The target was sarcosine oxidase subunit gamma from an unclassified Mesorhizobium.

Target sequence: MTDLSHGRTAIRIAGPKAEWVLAKFFAIDFALPAFPIGSGRSTTHHDVFAQIQRTGADQFDIYVFRSFARSFWKALCHASEEVGYEVQ

Starting nanobody, numbered sequentially along the chain: QVQLVESGGGLVQAGGSLRLSCAVSGRTISDLLMGWFRQAPGKEREFVAGISWRGGSTYVADSAKGRFTISRDNAKNSVYLQMDSLKPEDTALYYCAASHSSSGVFIEIDGDDIYWGQGTQVTVSS

The two are predicted to dock like this:
């Protein structure tokens, strides 16, 4: 059995806008009917391989190689800022 | 050093109400995304509610919509979760969370980059 922590890092994204944020990076239909809880997908973004699992209605785990993890995490955080502006 | 301390949990009958509090020290919450997560035995920790640091936009998980309300009081450096119409399935350990991420999403890497409290137990009897 391959150790999932070997060379890969887990990023967890949670909140009602998690699908919207992930859709900016991956050409996957993240809506619940297309991506049920407990299911996963393997994909790439700009040569970053990612395994994405839905772990809840508003939550996903994303596994990427450790060398890319911090930079990808920062990209996710910046994409969240674009969504996350104040309601006036 | 940032610390989050939850309080207000307890035992309540179904249909009842509780108000959870999260007191934050070591950093002002005025520029933090604040929220509540919960973890039932044998389940993963799940998002419950969040509140943005600007303008107070709120987000509530579908399972709690219409029943739970999140609020913040920057002067008291505290965040609250008002839980009404409680159900047995709301039984869980409730965690306060703080993040520098933008509003609406909490993003952690290897279980890091989110400040967590120790949790407060909510038990809803039928």
């Amino acid at each position: 059995m391959t150790d999932l922590s070997h060379g890969r890092t887990a990023i967890r994204i949670a909140g009602p806008k998690a699908e919207w944020v992930l859709a900016k990076f991956f050409a996957i239909d993240f809506a619940l009917p297309a991506f049920p809880i407990g299911s996963g997908r393997s994909t790439t973004h700009h040569d970053v391989f990612a395994q994405i699992q839905r772990t809840g209605a508003d939550q996903f785990d994303i596994y990427v190689f450790r060398s890319f993890a911090r930079s990808f995490w920062k990209a996710l955080c910046h994409a969240s800022e674009e969504v996350g502006y104040e309601v006036q | 050093q940032v610390q989050l301390v939850e309080s207000g949990g307890g035992l309540v009958q179904a249909g009842g109400s509780l108000r959870l509090s999260c007191a934050v020290s070591g950093r002002t919450i005025s520029d933090l995304l604040m929220g509540w997560f919960r973890q039932a035995p044998g389940k993963e920790r799940e998002f419950v509610a969040g509140i943005s640091w600007r303008g107070g936009s709120t987000y509530v998980a579908d399972s709690a919509k219409g029943r739970f309300t999140i609020s913040r009081d920057n002067a008291k450096n505290s965040v609250y979760l008002q839980m009404d119409s409680l159900k047995p399935e709301d039984t869980a350990l409730y965690y306060c969370a703080a993040s520098h991420s933008s509003s609406g999403v909490f993003i952690e890497i290897d279980g890091d980059d989110i400040y967590w409290g120790q949790g407060t137990q909510v038990t809803v009897s039928s």

All structures and outcomes described here were computed, and none rests on a binding measurement.

The first variant changed aspartate 110 to leucine in the nanobody's CDR3. Asp110 had rested against target Thr9 and shared a main-chain hydrogen bond with target Ala10. The mutation was expected to reduce affinity sharply, so the starting design remained the reference. No reliable binding mode emerged. Leucine has the same backbone groups, which suggested that the aspartate side chain mattered, perhaps by setting the local shape of the loop.

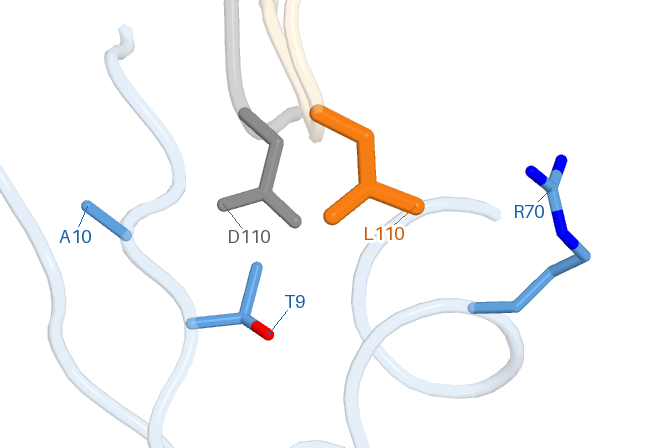
Aspartate 110 to leucine near target Thr9, Ala10 and Arg70, with the old side chain gray, the new one orange and target residues blue. These views use one predicted model apiece and draw its polar contacts as dashes; some don't hold up in repeat predictions, and the text doesn't count them.

Next came serine 103 to glycine, phenylalanine 106 to tyrosine and glutamate 108 to isoleucine, all in CDR3. Ser103 had grazed target Ser80, while Phe106 and Glu108 had paired, backbone to backbone, with Ala14 and Arg12 on a target strand. Together the mutations were expected to reduce affinity greatly. The nanobody could not be placed with confidence. The strand pairing may have been disturbed, but no one mutation could be blamed.

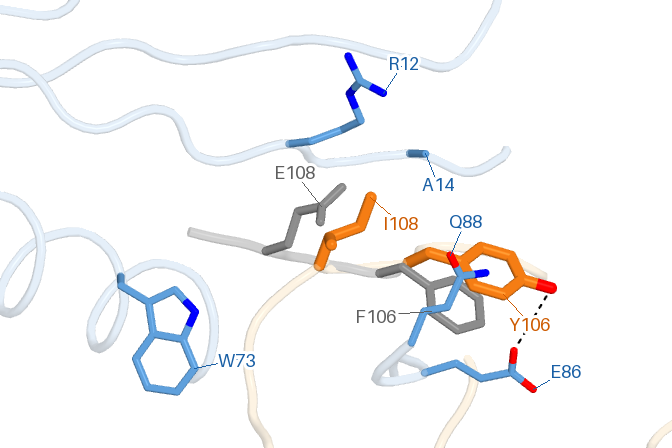
Phenylalanine 106 to tyrosine and glutamate 108 to isoleucine, with target Arg12, Ala14 and Trp73.

Glutamate 108 to glutamine was combined with serine 52 to asparagine in CDR2 and isoleucine 114 to leucine in CDR3. Only Glu108 had made a steady contact, its backbone bond to target Arg12. This variant was expected to reduce affinity. Gln108 kept the bond and the other two residues stayed uninvolved, so the contacts offered no explanation, although losing a negative charge near an arginine could have contributed.

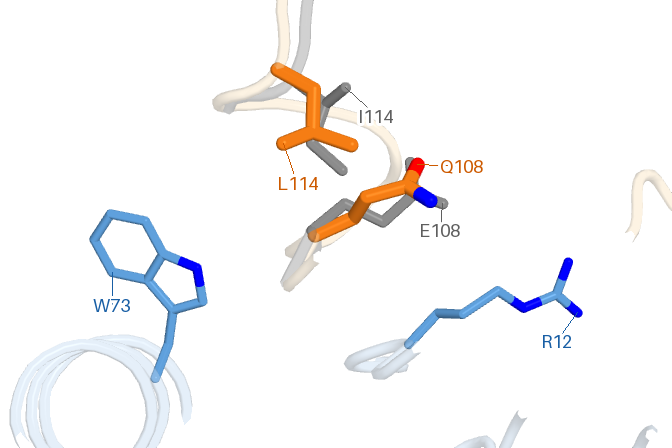
Glutamate 108 to glutamine and isoleucine 114 to leucine, with target Arg12 and Trp73.

Aspartate 113 to glycine removed a CDR3 side chain that had formed a salt bridge with Arg70 and leaned on Trp73, both in a target helix. The change was expected to enhance affinity, and the variant became the reference. Gly113 only brushed Trp73, but binder Asp112 took over the salt bridge. Binder Ser103 also gained a hydrogen bond to the backbone of target Ser80, while Asp110 lost its bond to target Ala10. Glycine's flexibility probably let the loop settle differently against the helix.

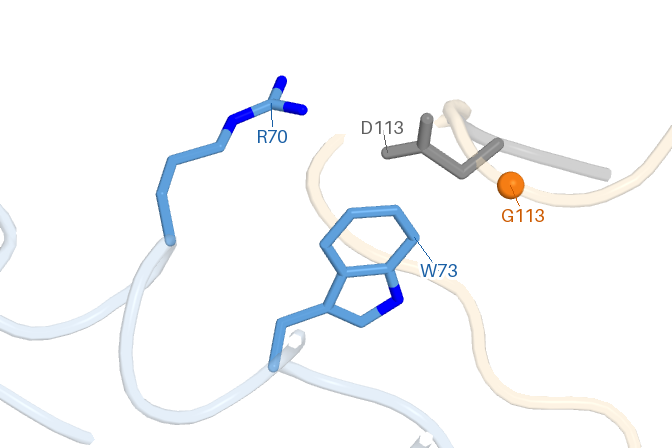
Aspartate 113 to glycine, with target Arg70 and Trp73.

On that background came serine 57 to lysine in CDR2, with serine 101 to phenylalanine and aspartate 112 to leucine in CDR3. The serines had scarcely reached target Glu86 and Ser80, respectively, whereas Asp112 had held the bridge to target Arg70. The combination was expected to enhance affinity, and all three mutations entered the reference. Lys57 lay against target Val87 and Phe101 against target Trp73, while Leu112 made no lasting contact. Nearby, binder Ser102 met target Cys77, and Ser103 now used its own backbone to bond to target Ser80. The new aromatic packing may have outweighed the lost salt bridge, though its contribution was not isolated.

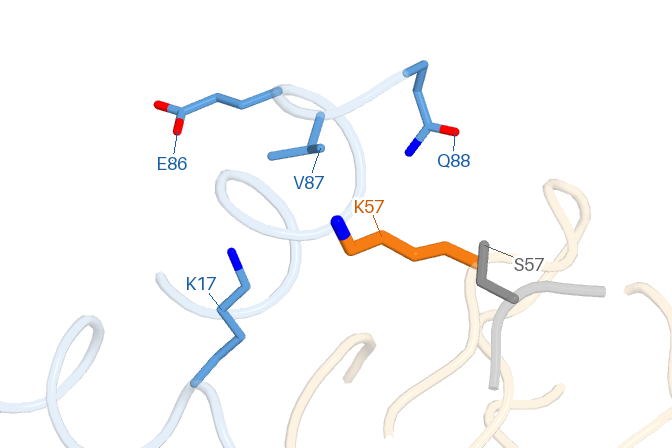
Serine 57 to lysine, with target Lys17, Glu86, Val87 and Gln88.

Serine 102 to aspartate altered the CDR3 residue that now sat against target Cys77. Relative to the new reference, it was expected to reduce affinity. Asp102 left the cysteine and only skimmed target Glu81, and binder Val105 lost contact with target Ser80. A carboxylate was plausibly unwelcome so close to a glutamate.

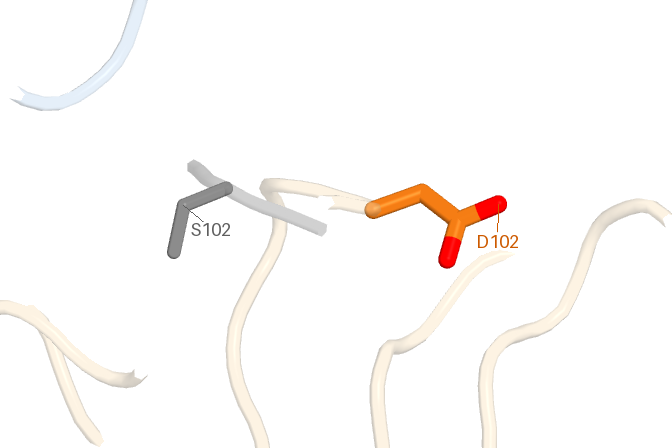
Serine 102 to aspartate, with the old binder superimposed on the new pose.

Another variant joined tyrosine 59 to serine in CDR2 with phenylalanine 101 to arginine and glutamate 108 to aspartate. Tyr59 had touched target Pro16, Phe101 had covered target Trp73, and Glu108 had paired with the backbone of target Arg12. The set was expected to reduce affinity. All three contacts survived, although binder Val105 drew away from target Gly15 and Val21. Serine and arginine may have packed less well than the rings they replaced.

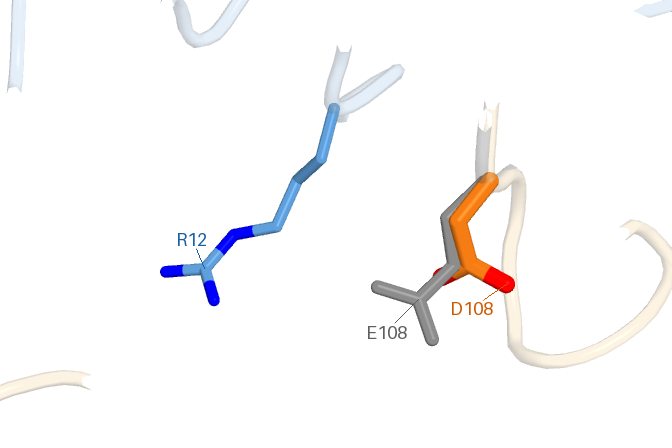
Glutamate 108 to aspartate, with target Arg12.

Lysine 57 to alanine and serine 103 to glutamine were tried with isoleucine 107 to asparagine in CDR3. Lys57 had contacted target Val87, and Ser103 had bonded to target Ser80. Ile107 had nestled among target Ile13, Trp73, Leu76 and Cys77, with its backbone hydrogen-bonded to Trp73. A large reduction in affinity was expected, and no trustworthy complex was obtained. The likeliest cause was a polar amide in the hydrophobic groove between strand and helix, though the other mutations could have contributed.

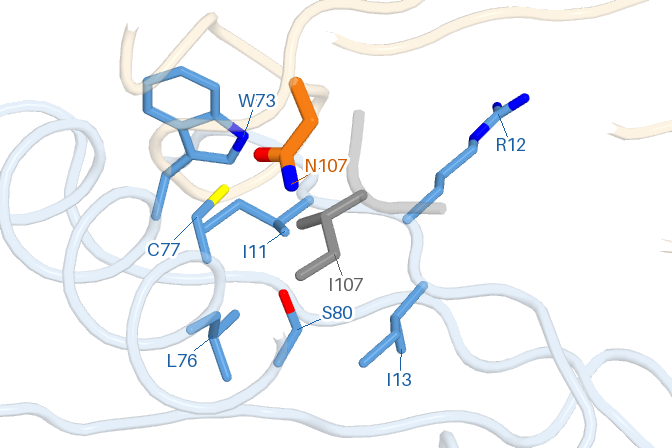
Isoleucine 107 to asparagine, with target Ile13, Trp73, Leu76 and Cys77.

The following variant carried lysine 57 to tyrosine, serine 102 to aspartate and serine 103 to phenylalanine. The old residues had engaged target Val87, Cys77 and Ser80, in that order. These mutations were expected to reduce affinity markedly. Neither Tyr57 nor Asp102 held a steady contact, and Phe103 lay on target Ser80 and Glu81 without the former hydrogen bond. Since Asp102 alone had cost less, one or both aromatic replacements probably added to the loss.

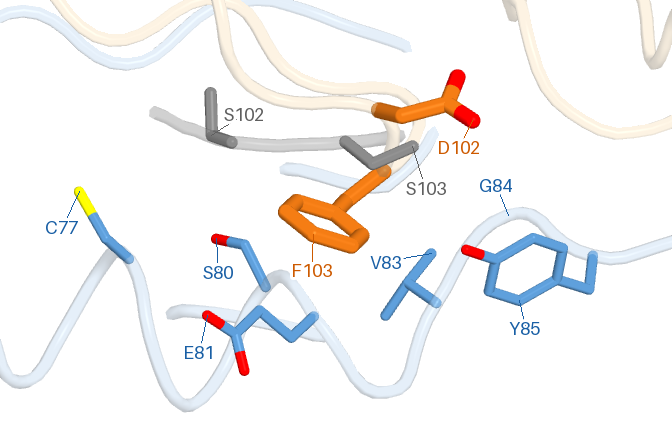
Serine 103 to phenylalanine and serine 102 to aspartate, with target Cys77, Ser80 and Glu81.

Glycine 55 to serine in CDR2 accompanied valine 105 to glycine and phenylalanine 106 to histidine in CDR3. Gly55 had lacked a stable partner, Val105 had fitted among target Ile13, Gly15, Lys17, Val21 and Ser80, and Phe106 had paired with target Ala14. The variant was expected to reduce affinity severely. Its position on the target was uncertain, perhaps because two adjacent hydrophobic side chains had gone at once.

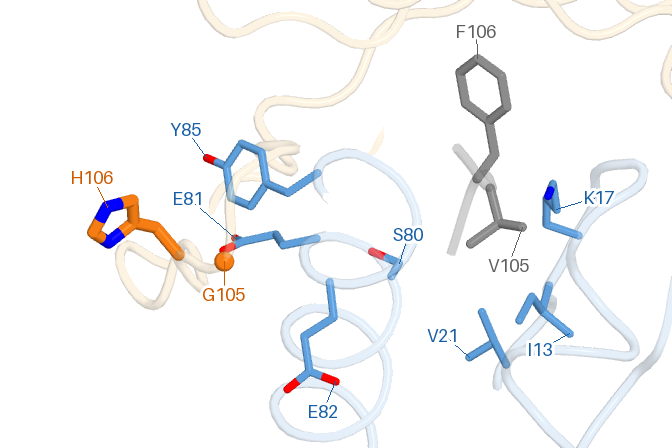
Valine 105 to glycine and phenylalanine 106 to histidine, with target Ile13, Lys17, Val21 and Ser80.

One mutation was then made in each CDR: isoleucine 29 to valine, tryptophan 53 to arginine and isoleucine 114 to valine. Trp53 had lain against target Glu81, and neither isoleucine had touched the target consistently. This trio was expected to enhance affinity and was carried forward in the reference. Arg53 formed a salt bridge with target Glu81, while both valines remained without steady contacts. Elsewhere, framework Arg45 lost its hydrogen bond to target Gln59. Giving the glutamate an opposite charge was the most plausible benefit, but indirect effects of the valines could not be excluded.

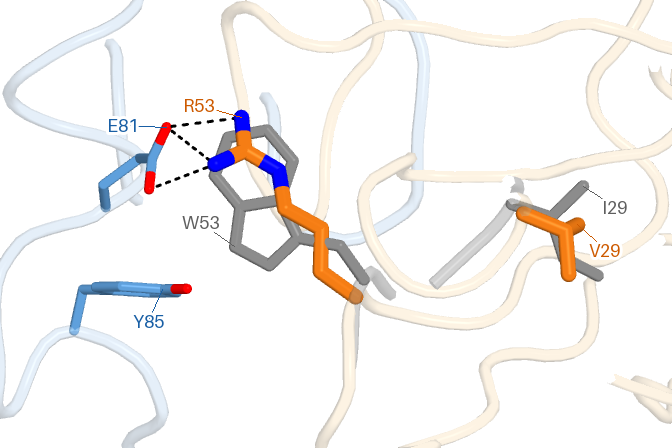
Tryptophan 53 to arginine and isoleucine 29 to valine, with target Glu81 and Tyr85.

Serine 102 to asparagine, phenylalanine 106 to isoleucine and aspartate 110 to leucine followed. Ser102 had rested on target Cys77, Phe106 had bonded to target Ala14, and Asp110 had by now only grazed target Thr9 and Ala10. Affinity was expected to be much reduced, and the prediction gave no dependable arrangement of the two proteins. Leu110 alone had done the same to the starting design, making it a suspect, though not necessarily the only one.

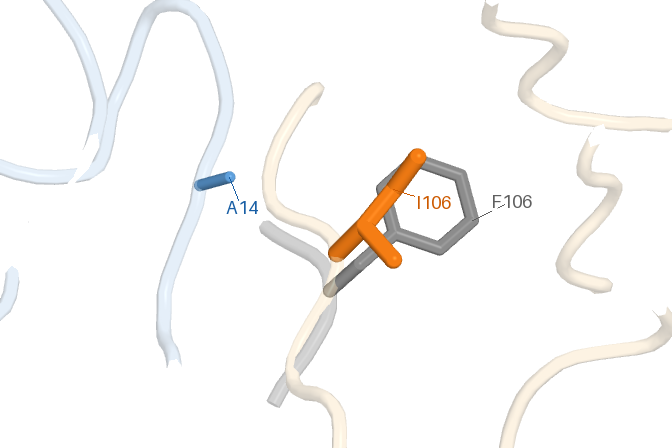
Phenylalanine 106 to isoleucine, with target Ala14.

Valine 105 to methionine lengthened a side chain that, in this reference, was surrounded by target Ile13, Ala14, Gly15, Lys17 and Ala18. It was expected to reduce affinity. Met105 kept those neighbours and also reached target Ser80 and Val83, but binder Ser103 lost its backbone bond to Ser80. The extra length may have nudged the adjoining stretch of loop out of place.

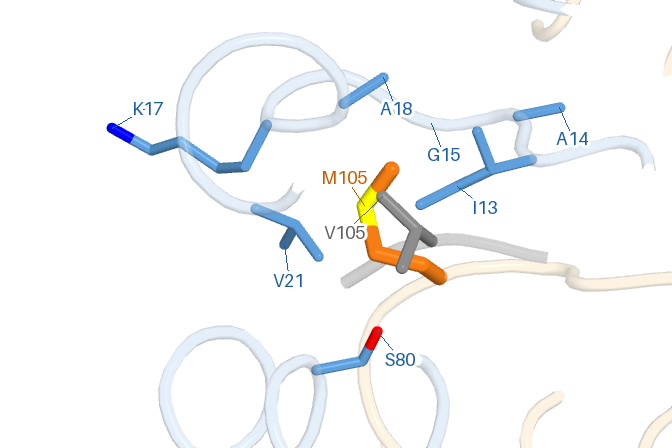
Valine 105 to methionine, with target Ile13, Lys17, Ala18 and Ser80.

Serine 103 to alanine was combined with phenylalanine 106 to tryptophan and isoleucine 107 to tryptophan. Ser103 had engaged target Ser80 and Glu81, Phe106 had paired with target Ala14, and Ile107 had filled the groove beside target Trp73. The expected result was a steep reduction in affinity. The nanobody shifted, with Trp107 hydrogen-bonding to target Ser80 and giving up Trp73. Trp106 kept its backbone bond and touched target Gly15, while Ala103 made only glancing contacts. The large rings were probably hard to accommodate in the original orientation.

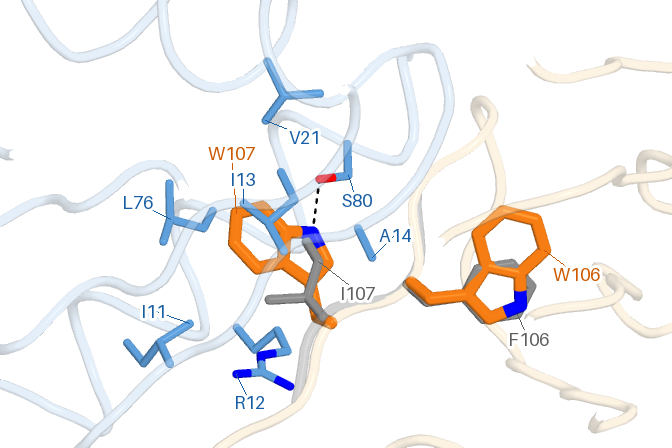
Isoleucine 107 to tryptophan and phenylalanine 106 to tryptophan, with target Ile13, Ala14, Leu76 and Ser80.

Phenylalanine 106 to alanine was made on its own. The only steady target contact of Phe106 had been its main-chain bond to Ala14. Removing the ring was expected to reduce affinity drastically, and no convincing binding mode remained. Because alanine could make the same bond, the ring presumably had another job, such as bracing CDR3 against the body of the nanobody.

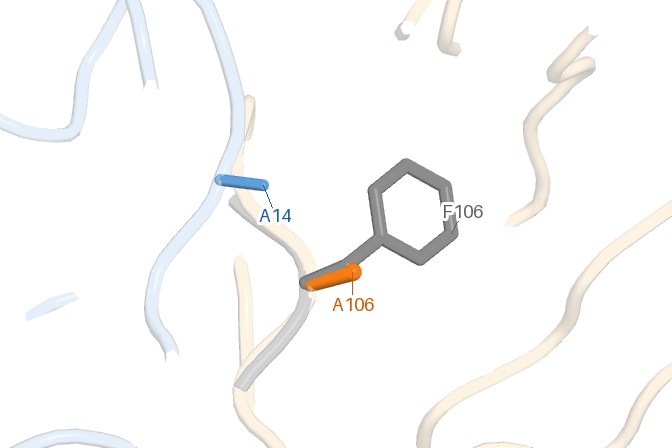
Phenylalanine 106 to alanine, with target Ala14.

Valine 105 to tryptophan returned to the niche lined by target Ile13, Ala14, Gly15, Lys17 and Ala18. This mutation was expected to reduce affinity. Trp105 additionally reached target Val21, Ser80, Val83 and Gly84 and hydrogen-bonded to the backbone of target Pro16. As with methionine, however, the bond from binder Ser103 to target Ser80 disappeared, suggesting that the wider contact came at the price of crowding.

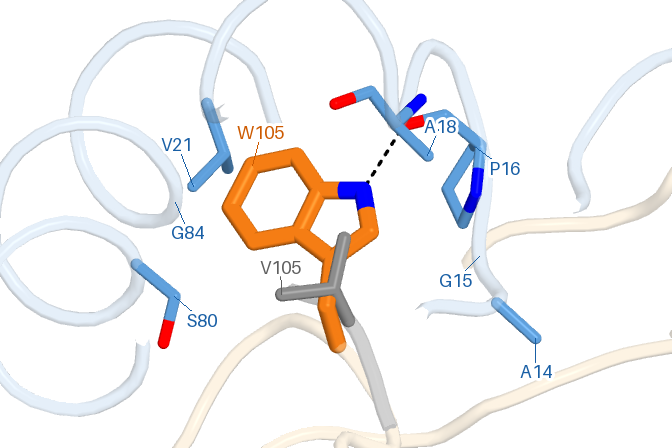
Valine 105 to tryptophan, with target Pro16, Val21, Ser80 and Gly84.

Tyrosine 59 to tryptophan came with serine 103 to glycine and isoleucine 107 to valine. Tyr59 had lain across target Pro16 and Lys17, Ser103 had met target Ser80 and Glu81, and Ile107 had occupied the hydrophobic groove. Affinity was expected to stay about the same, and the reference was retained. Trp59 touched target Pro16, Val83 and Gly84, Gly103 preserved the backbone bond to target Ser80, and Val107 kept all of the isoleucine's partners. These replacements apparently conserved the chemistry that mattered.

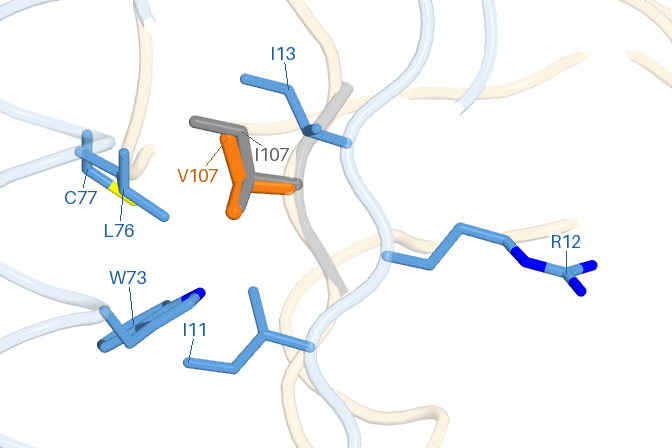
Isoleucine 107 to valine, with target Ile13, Trp73, Leu76 and Cys77.

Phenylalanine 106 to isoleucine, this time alone, put a branched aliphatic side chain on the residue paired with target Ala14. It was expected to reduce affinity greatly. Ile106 retained the backbone bond, and binder Arg45 and Asp110 even gained hydrogen bonds to target Gln59 and Ala10, so the contacts did not explain the loss. Taken with the alanine result, this suggested a need for phenylalanine's shape beyond simple hydrophobicity.

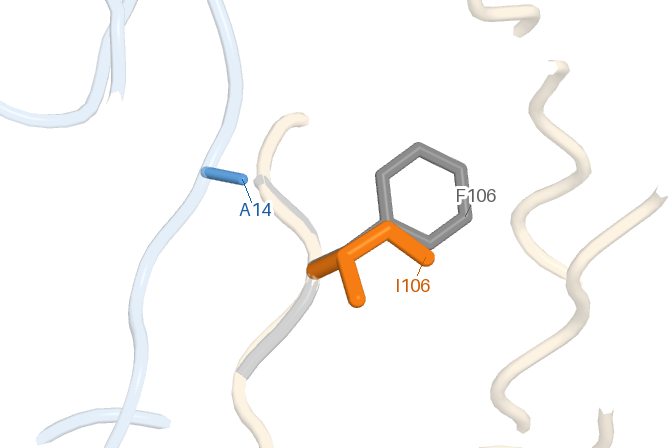
Phenylalanine 106 to isoleucine, shown beside target Ala14.

Three consecutive CDR3 residues were changed together: glycine 104 to leucine, valine 105 to alanine and phenylalanine 106 to proline. Gly104 had skimmed the target loop from Gly15 to Lys17, Val105 had filled the adjacent niche, and Phe106 had bonded to target Ala14. The mutations were expected to reduce affinity heavily, and the complex could not be modelled with confidence. Proline lacks the amide hydrogen used in strand pairing, and the loss of glycine's flexibility and valine's bulk may have compounded the damage.

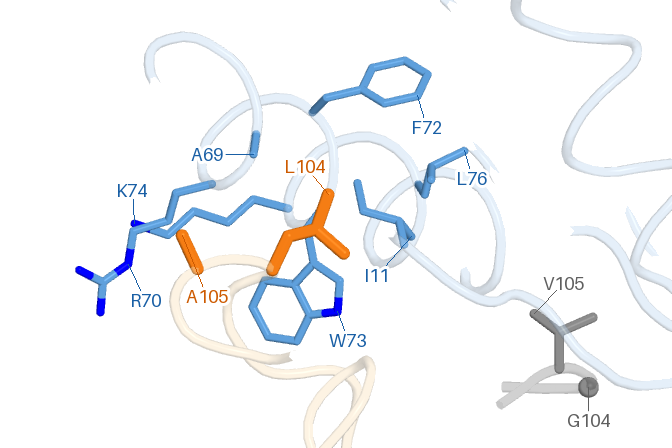
Valine 105 to alanine and glycine 104 to leucine, with target Ile11, Arg70, Trp73 and Leu76.

The best design overall was therefore the reference carrying Val29, Arg53, Lys57, Phe101, Leu112, Gly113 and Val114. Together its mutations were expected to enhance affinity greatly over the start. Its interface was predicted with confidence, and in it Lys57 formed a salt bridge with target Glu86.

Final sequence: QVQLVESGGGLVQAGGSLRLSCAVSGRTVSDLLMGWFRQAPGKEREFVAGISRRGGKTYVADSAKGRFTISRDNAKNSVYLQMDSLKPEDTALYYCAASHFSSGVFIEIDGLGVYWGQGTQVTVSS

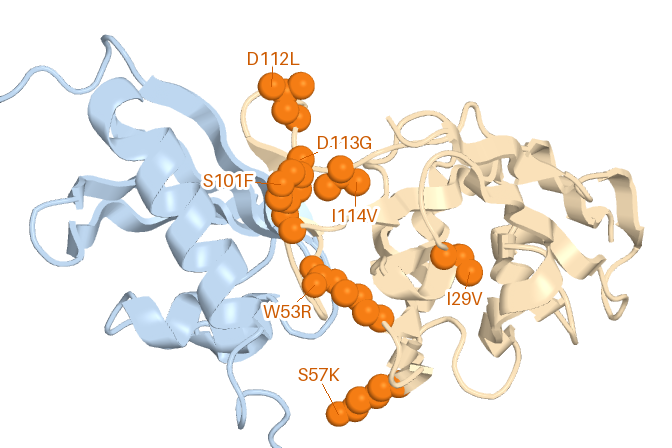
The whole final complex, with the target pale blue, the nanobody pale orange and side chains that differ from the start as orange spheres.

The predictions favored a binder that laid CDR3 along the target's strand, with the backbones of residues 106 and 108 bonded to target Ala14 and Arg12. Compact hydrophobic side chains anchored this stretch: valine at 105, isoleucine or valine at 107 between strand and helix, and Ile109, never varied, against target Ile11 and Trp73. Phenylalanine was preferred at 106, as were small uncharged residues at 102 and 103, aspartate over leucine at 110, and glycine at 113.

Around that core, the favored design set aromatic residues 59 and 101 against target Pro16 and Trp73, and positive residues 53 and 57 opposite target Glu81 and Glu86, although these positions were only tested in combinations. The unchanged framework added Phe37 and Phe47 over target Ala14 to Pro16, and a salt bridge from Glu44 to target Arg12. The predictions argued against an acid at 102, extra bulk at 105, loss of the ring at 106 and, less directly, polar or oversized residues at 107. They appeared to reward a well-seated CDR3 more than a larger number of contacts.